The target is a glyoxalase from Actinomycetes, or possibly one domain of it.

Target sequence: MTTLYVLDIPEFDDLVRVARDTGYGIRSAGDYVEVTADGPLVLARDAVGARPAIWFAALTGGYSGRLVHLDEDELCLDEG

Starting nanobody, numbered sequentially along the chain rather than by an antibody scheme: QVQLQESGGGLVQAGGSLRLSCAASGTIFRINESGWYRQAPGKEREFVATILDNGAAYYADSVKGRFTISRDNAKNTVYLQMNSLKPEDTAVYYCAVVAALYGYPDYYTSYWGQGTQVTVSS

Co-folded model of the target and the binder:
Amino acid sequence: MTTLYVLDIPEFDDLVRVARDTGYGIRSAGDYVEVTADGPLVLARDAVGARPAIWFAALTGGYSGRLVHLDEDELCLDEG
Amino acid sequence: QVQLQESGGGLVQAGGSLRLSCAASGTIFRINESGWYRQAPGKEREFVATILDNGAAYYADSVKGRFTISRDNAKNTVYLQMNSLKPEDTAVYYCAVVAALYGYPDYYTSYWGQGTQVTVSS
């Protein structure tokens, strides 16, 4: 299981929406939204529509698992 | 555990400069990224700048060209150089560090400073 903790601020709302639409688990937890996947967690930047600054700040809330990559196109976490 | 110590805030006239520092200490295995957020009274916290472990830096549009984020890896310290300050930059500035601790290398937690006040008078 992989988890991304997304800071619950307006700049990240589109990221949470795309994660939900992809089918990942979504749960509010205080100042964070927990995004969970059974296996790899993969988000495409162009689906999120984030400007580079917001995209590369997406990990600010932390995560559980191995960061495979975060680049201009994709964020990928796996179970390491 | 991680402790963040922020410094460098204060009162400055419009057009002035301040340099914020955020020193991280503790049982840190790796820092994945560091950043600054700010919150003015009555507003939600907003993104200011982040710097990745590869050195790439990114900025909110409202501060681009005026603010510079940097880090000193030997000291686990991140800096925010704020130039050409405007009254609308008045806020509490929070340092955020995403780090893994020794013994838990696959779990990255965000750690936050207590905030430092920046006040820009017109």

All structures here are computed, so read every effect on binding as a prediction and not a measurement.

## Variant 1: E33I

E33I, in the nanobody's CDR1, is predicted to be strongly deleterious. In the starting design, E33 rests against the target's L59 and hydrogen bonds to the backbone of its T60. Isoleucine can offer a greasy surface to a leucine, but its side chain cannot form that bond. The variant has no reliable binding mode, which suggests that the polar tip of glutamate matters here. The starting design remains the incumbent, the best so far.

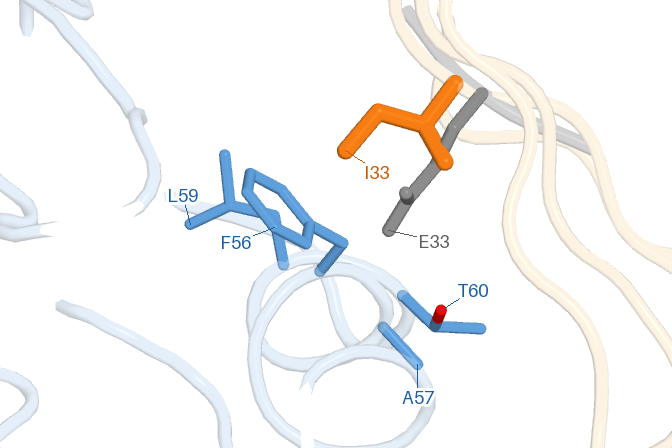
E33I near target F56, A57, L59 and T60, with the old side chain in gray, the new one in orange and target residues in blue. Only one of the repeated predictions is pictured each time, with dashes for its possible hydrogen bonds; only those that persist from model to model count as bonds in the text.

## Variant 2: E33L

Leucine at the same position, E33L, is also predicted to be strongly deleterious. It branches farther from the backbone than isoleucine and is closer to glutamate in shape, yet the complex again cannot be modeled with confidence. Neither side chain can hydrogen bond to the target's T60, a likelier explanation than the details of their branching.

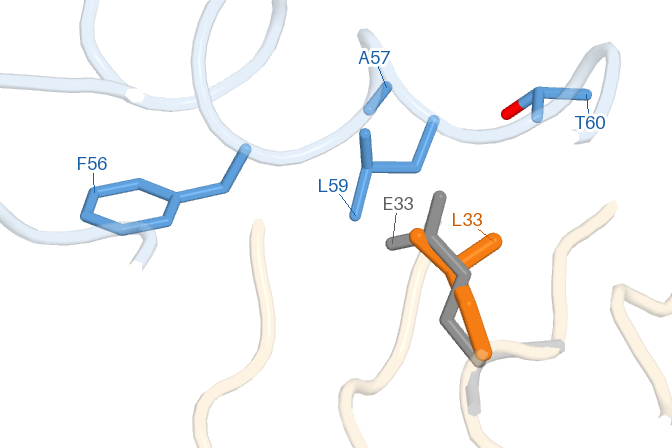
E33L overlaid on the earlier design's pose, with target F56, A57, L59 and T60.

## Variant 3: N32Y

Next door in CDR1, N32Y is predicted to be highly deleterious. The nanobody's N32 hydrogen bonds to Y63, in a loop of the target. Tyrosine can make hydrogen bonds too, but its hydroxyl sits at the far end of a large, rigid ring. No convincing complex emerges, perhaps because the site suits the short reach of asparagine.

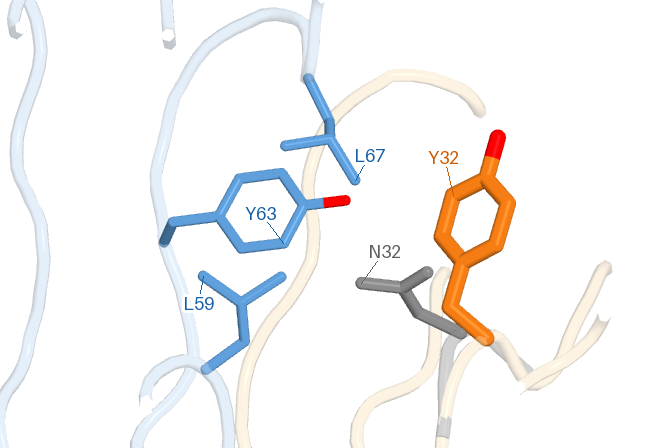
N32Y superimposed on the earlier design's pose, with target L59, Y63 and L67.

## Variant 4: L52N

The CDR2 mutation L52N carries a strongly deleterious prediction. The nanobody's L52 lies against F56, an aromatic residue on a target helix. Asparagine is similar in size but polar, and an amide gives up favorable contacts with water when it is buried against a ring. The variant's placement is uncertain, consistent with F56 needing a hydrophobic partner.

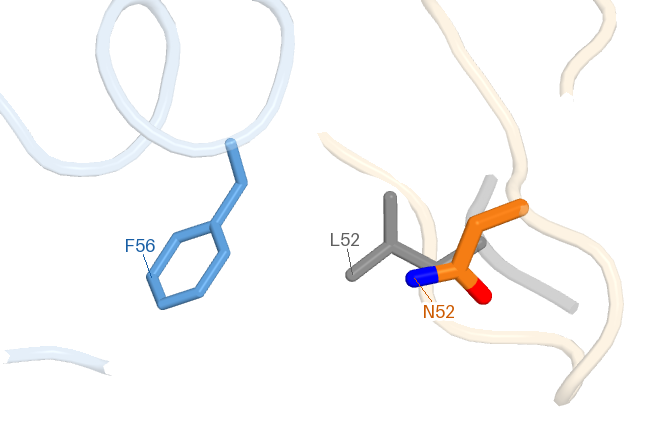
L52N beside target F56.

## Variant 5: V98K

In CDR3, V98K is predicted to be severely deleterious. The nanobody's V98 sits against the target's T60, which is also contacted by framework residues Y37 and W112. Lysine brings extra length and a charge into these close quarters, and either could explain why no dependable binding mode is found. The starting design is still the incumbent.

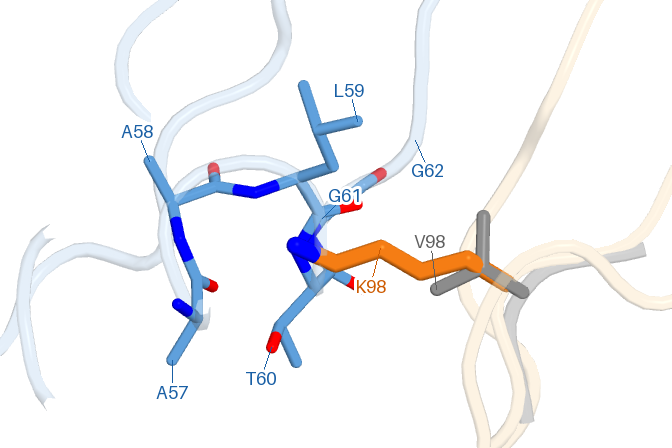
V98K laid onto the earlier design's pose, with the target stretch from A57 to G62.

## Variant 6: L101R

L101R, farther along CDR3, is predicted to be beneficial. Neither the leucine nor the arginine makes a consistent contact with the target, and the changes appear elsewhere. The nanobody's S110 trades its hydrogen bond to target Y32 for one to the backbone of T60, while the nanobody's E33 loses its bond to that backbone.

These shifts do not clearly explain the gain. The target sequence is rich in acidic residues, so added positive charge might help from a distance, but that is only an inference. L101R is carried forward in the new incumbent.

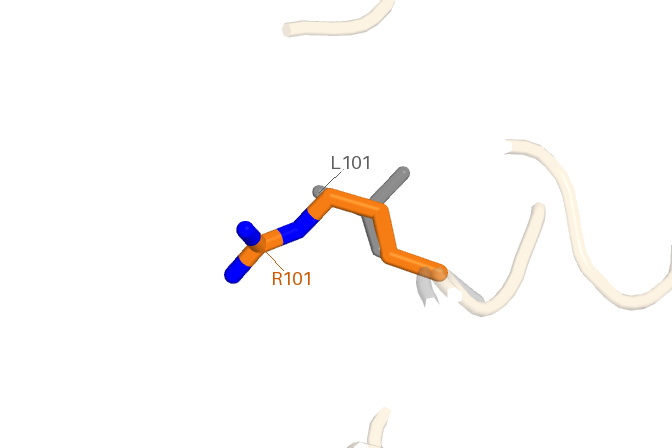
L101R, with no target residue close enough to draw.

## Variant 7: S110H

For S110H, also in CDR3, the prediction is strongly deleterious. In the incumbent, S110 hydrogen bonds to the backbone of target T60 and nestles against G61. Glycine has no side chain, so a small residue like serine can approach the main chain closely there. Histidine is polar as well, but its ring probably needs more room than the site offers. The variant cannot be placed reliably and is dropped.

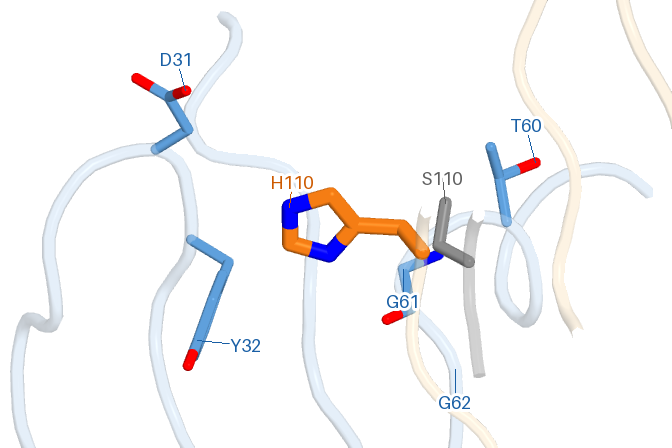
S110H with target D31, Y32, T60, G61 and G62.

## Variant 8: Y59R

Y59R, in CDR2, is predicted to be beneficial. The nanobody's tyrosine only grazes the target's A53, and the arginine does the same, so direct contacts do not account for the improvement. Like L101R, it adds positive charge at a position with little or no part in the interface, which may suit an acidic target. The incumbent now carries both arginines.

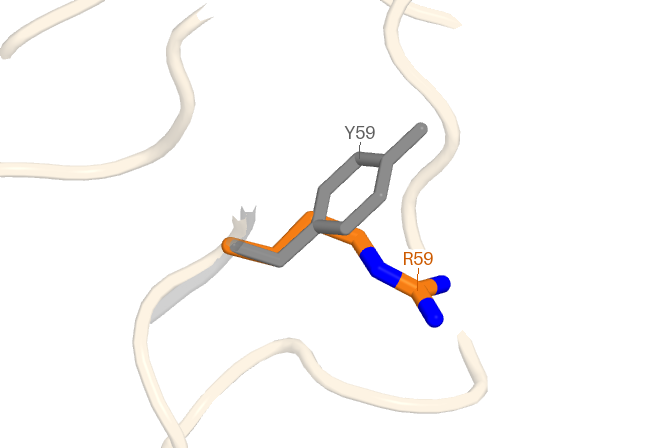
Y59R, with no target residue near enough to be shown.

## Variant 9: Y108L

Back in CDR3, Y108L is predicted to be highly deleterious. The nanobody's Y108 engages the target's Y63 in two ways: their backbones hydrogen bond, and the residues lie against each other. Leucine could in principle keep the backbone bond, yet the variant yields no trustworthy complex. That points to the tyrosine side chain, whose broad, flat ring may help hold this part of the loop against the target.

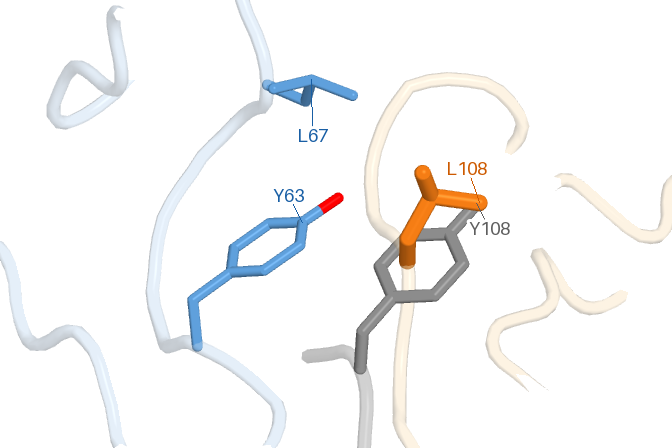
Y108L with target Y63 and L67.

## Variant 10: D106L

The CDR3 mutation D106L is predicted to be beneficial. In the incumbent, D106 contributes only a main-chain hydrogen bond to the backbone of target G65. Leucine keeps that bond and adds close contact with G65 and R66.

A leucine beside an arginine may look odd, but much of an arginine side chain is hydrocarbon and can support nonpolar contact. The added packing is a plausible source of the gain, and removing a negative charge may also help. D106L joins L101R and Y59R in the incumbent.

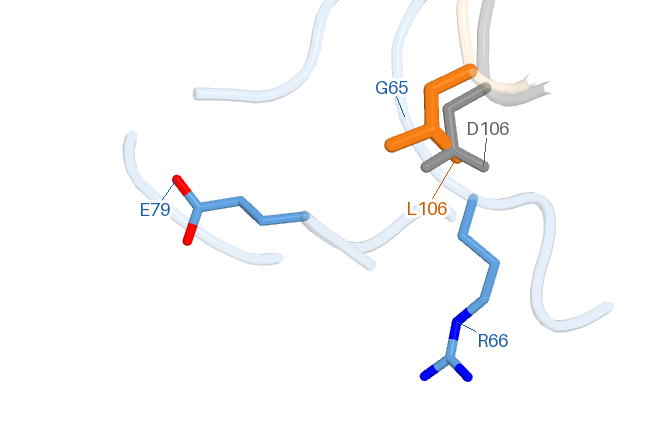
D106L with target G65, R66 and E79.

## Variant 11: E33L

Tried again on the updated incumbent, E33L is predicted to be strongly deleterious. By this stage, the nanobody's E33 is modeled with a hydrogen bond to target T60. Leucine cannot make it, and instead touches the target's A57 in a different binding orientation. The mutations gathered so far do not make the glutamate dispensable.

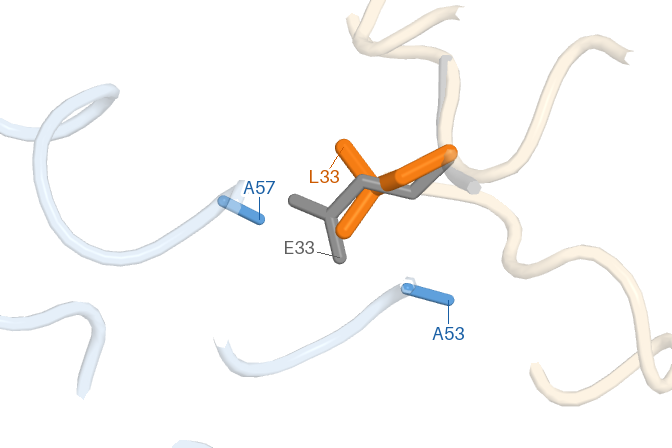
E33L with target A53 and A57, the old binder overlaid on the new pose.

## Variant 12: V98D

V98D is predicted to be severely deleterious. Aspartate is much closer to valine in size than lysine is, but it puts a carboxylate where valine meets the target's T60, and the binding mode becomes uncertain. With both charge signs faring badly, the simplest reading is that this position needs to stay uncharged, probably because binding shields it from water.

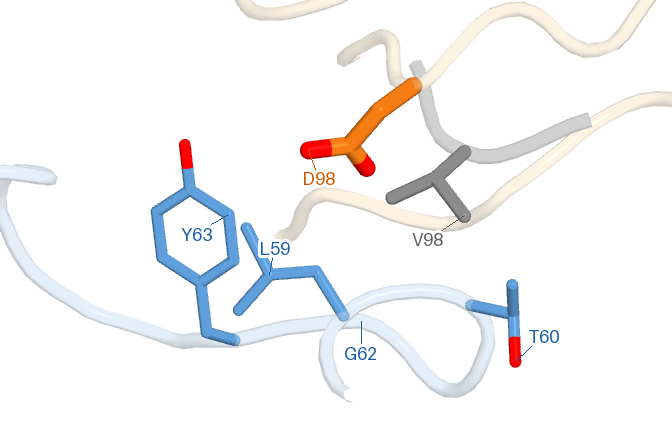
V98D with target L59, T60, G62 and Y63.

## Variant 13: Y108Q

The prediction for Y108Q is deleterious. Glutamine preserves both the backbone hydrogen bond and the close contact with target Y63. Elsewhere, the nanobody's E46 is no longer close to the like-charged E11 of the target, which should help if anything.

The contacts alone therefore do not explain the loss. Glutamine may simply cover Y63 less well than an aromatic ring does. The penalty is milder than for leucine, although the two were tried on different incumbents. Tyrosine stays.

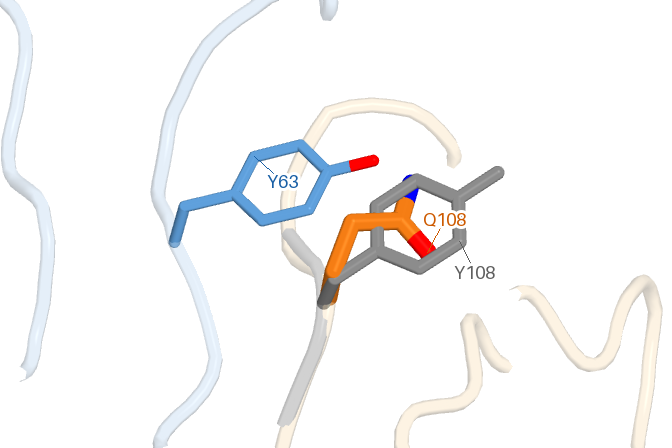
Y108Q beside target Y63.

## Variant 14: E33W

E33W is predicted to be strongly deleterious. In place of the glutamate's hydrogen bond to target T60, tryptophan contacts a hydrophobic patch made of the target's L7, I9, F12, I54 and A57. That sounds attractive, but it happens in a different binding orientation. In the incumbent, framework residues Y37, F47 and W112 already cover most of that patch, so the tryptophan's contacts come with a rearranged interface and are not simply added to the existing one.

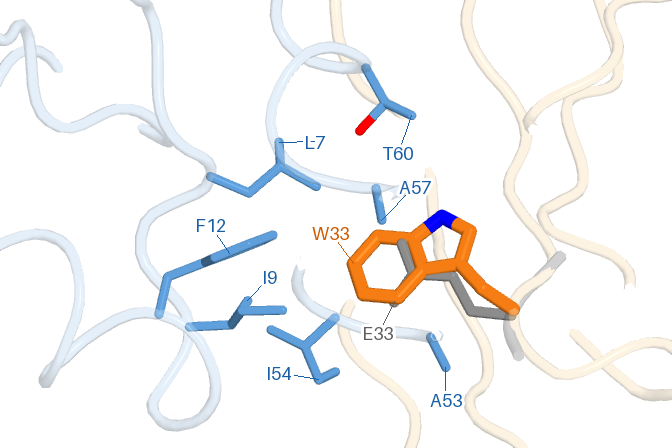
E33W with target L7, I9, F12, A53, I54, A57 and T60, the old binder laid onto the new pose.

## Variant 15: E33M

With E33M, the predicted effect is again strongly deleterious. Methionine is unbranched and flexible, with about the reach of glutamate, but it is a poor hydrogen bond partner. The bond to target T60 gives way to a contact with target A57, and the nanobody binds in an altered orientation. Matching the length without the polarity appears to be insufficient.

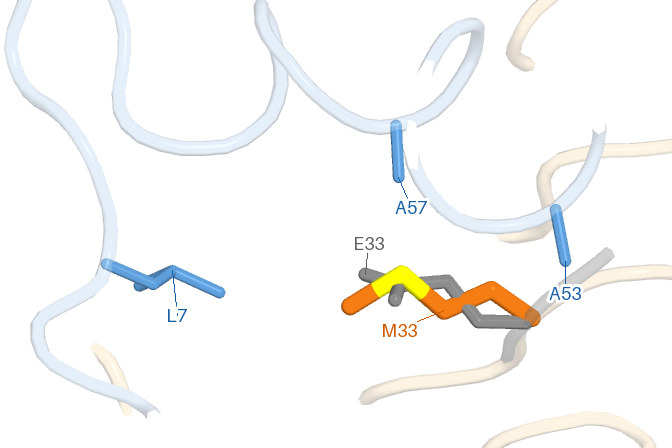
E33M with target L7, A53 and A57, the old binder superimposed on the new pose.

## Variant 16: N32Y

On the current incumbent, N32Y is predicted to be highly deleterious, as it was on the starting design. The nanobody's N32 still hydrogen bonds to target Y63, and replacing it again leaves no credible complex. Seeing this on two backgrounds supports a preference for the compact amide over a bulky ring. The incumbent is unchanged.

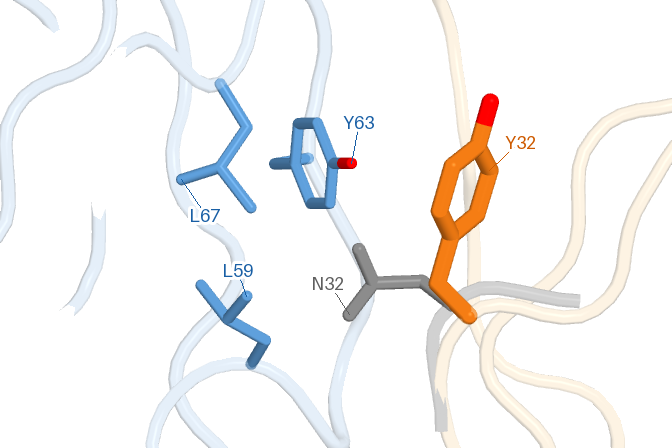
N32Y overlaid on the earlier design's pose, with target L59, Y63 and L67.

## The resulting design

The best design overall is variant 10, which carries Y59R, L101R and D106L. It is predicted to be far better than the starting nanobody, and its interface is modeled with confidence.

Final sequence: QVQLQESGGGLVQAGGSLRLSCAASGTIFRINESGWYRQAPGKEREFVATILDNGAAYRADSVKGRFTISRDNAKNTVYLQMNSLKPEDTAVYYCAVVAARYGYPLYYTSYWGQGTQVTVSS

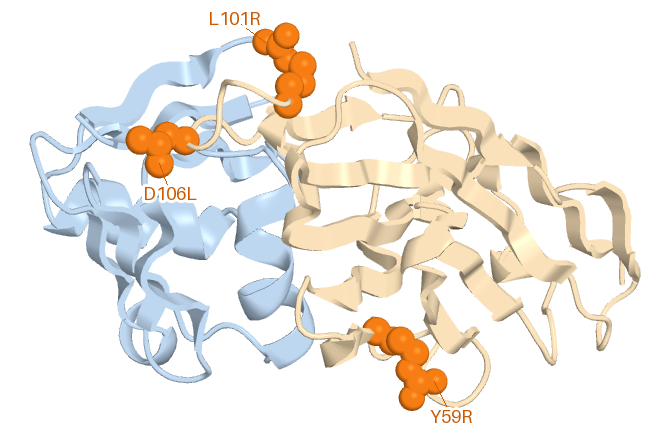
The whole final complex, with the target in pale blue, the binder in pale orange and the side chains that differ from the start as orange spheres.

## What this target wants from a binder

The modeled interface centers on the target's helical surface from A53 to T60 and the loop that follows it. Around target T60, the predictions favor a hydrogen-bonding glutamate at binder position 33, a compact, uncharged valine at 98 and a small serine at 110. Target Y63 is best served by asparagine at binder position 32 and tyrosine at 108. Hydrophobic side chains are favored at binder position 52, against target F56, and at 106, against target G65 and R66.

The nanobody's framework also carries much of the interface, though these positions were not varied. Its Y37 and W112 meet target L7 and T60, its F47 covers target A53, I54 and A57, and its D61 forms a salt bridge with target R51.

The predictions favor arginine at binder positions 59 and 101, away from the core, for reasons the contacts leave open. They disfavor hydrophobic replacements for E33, either charge at 98, bulky rings at 32 or 110, a polar amide at 52 and loss of the aromatic ring at 108.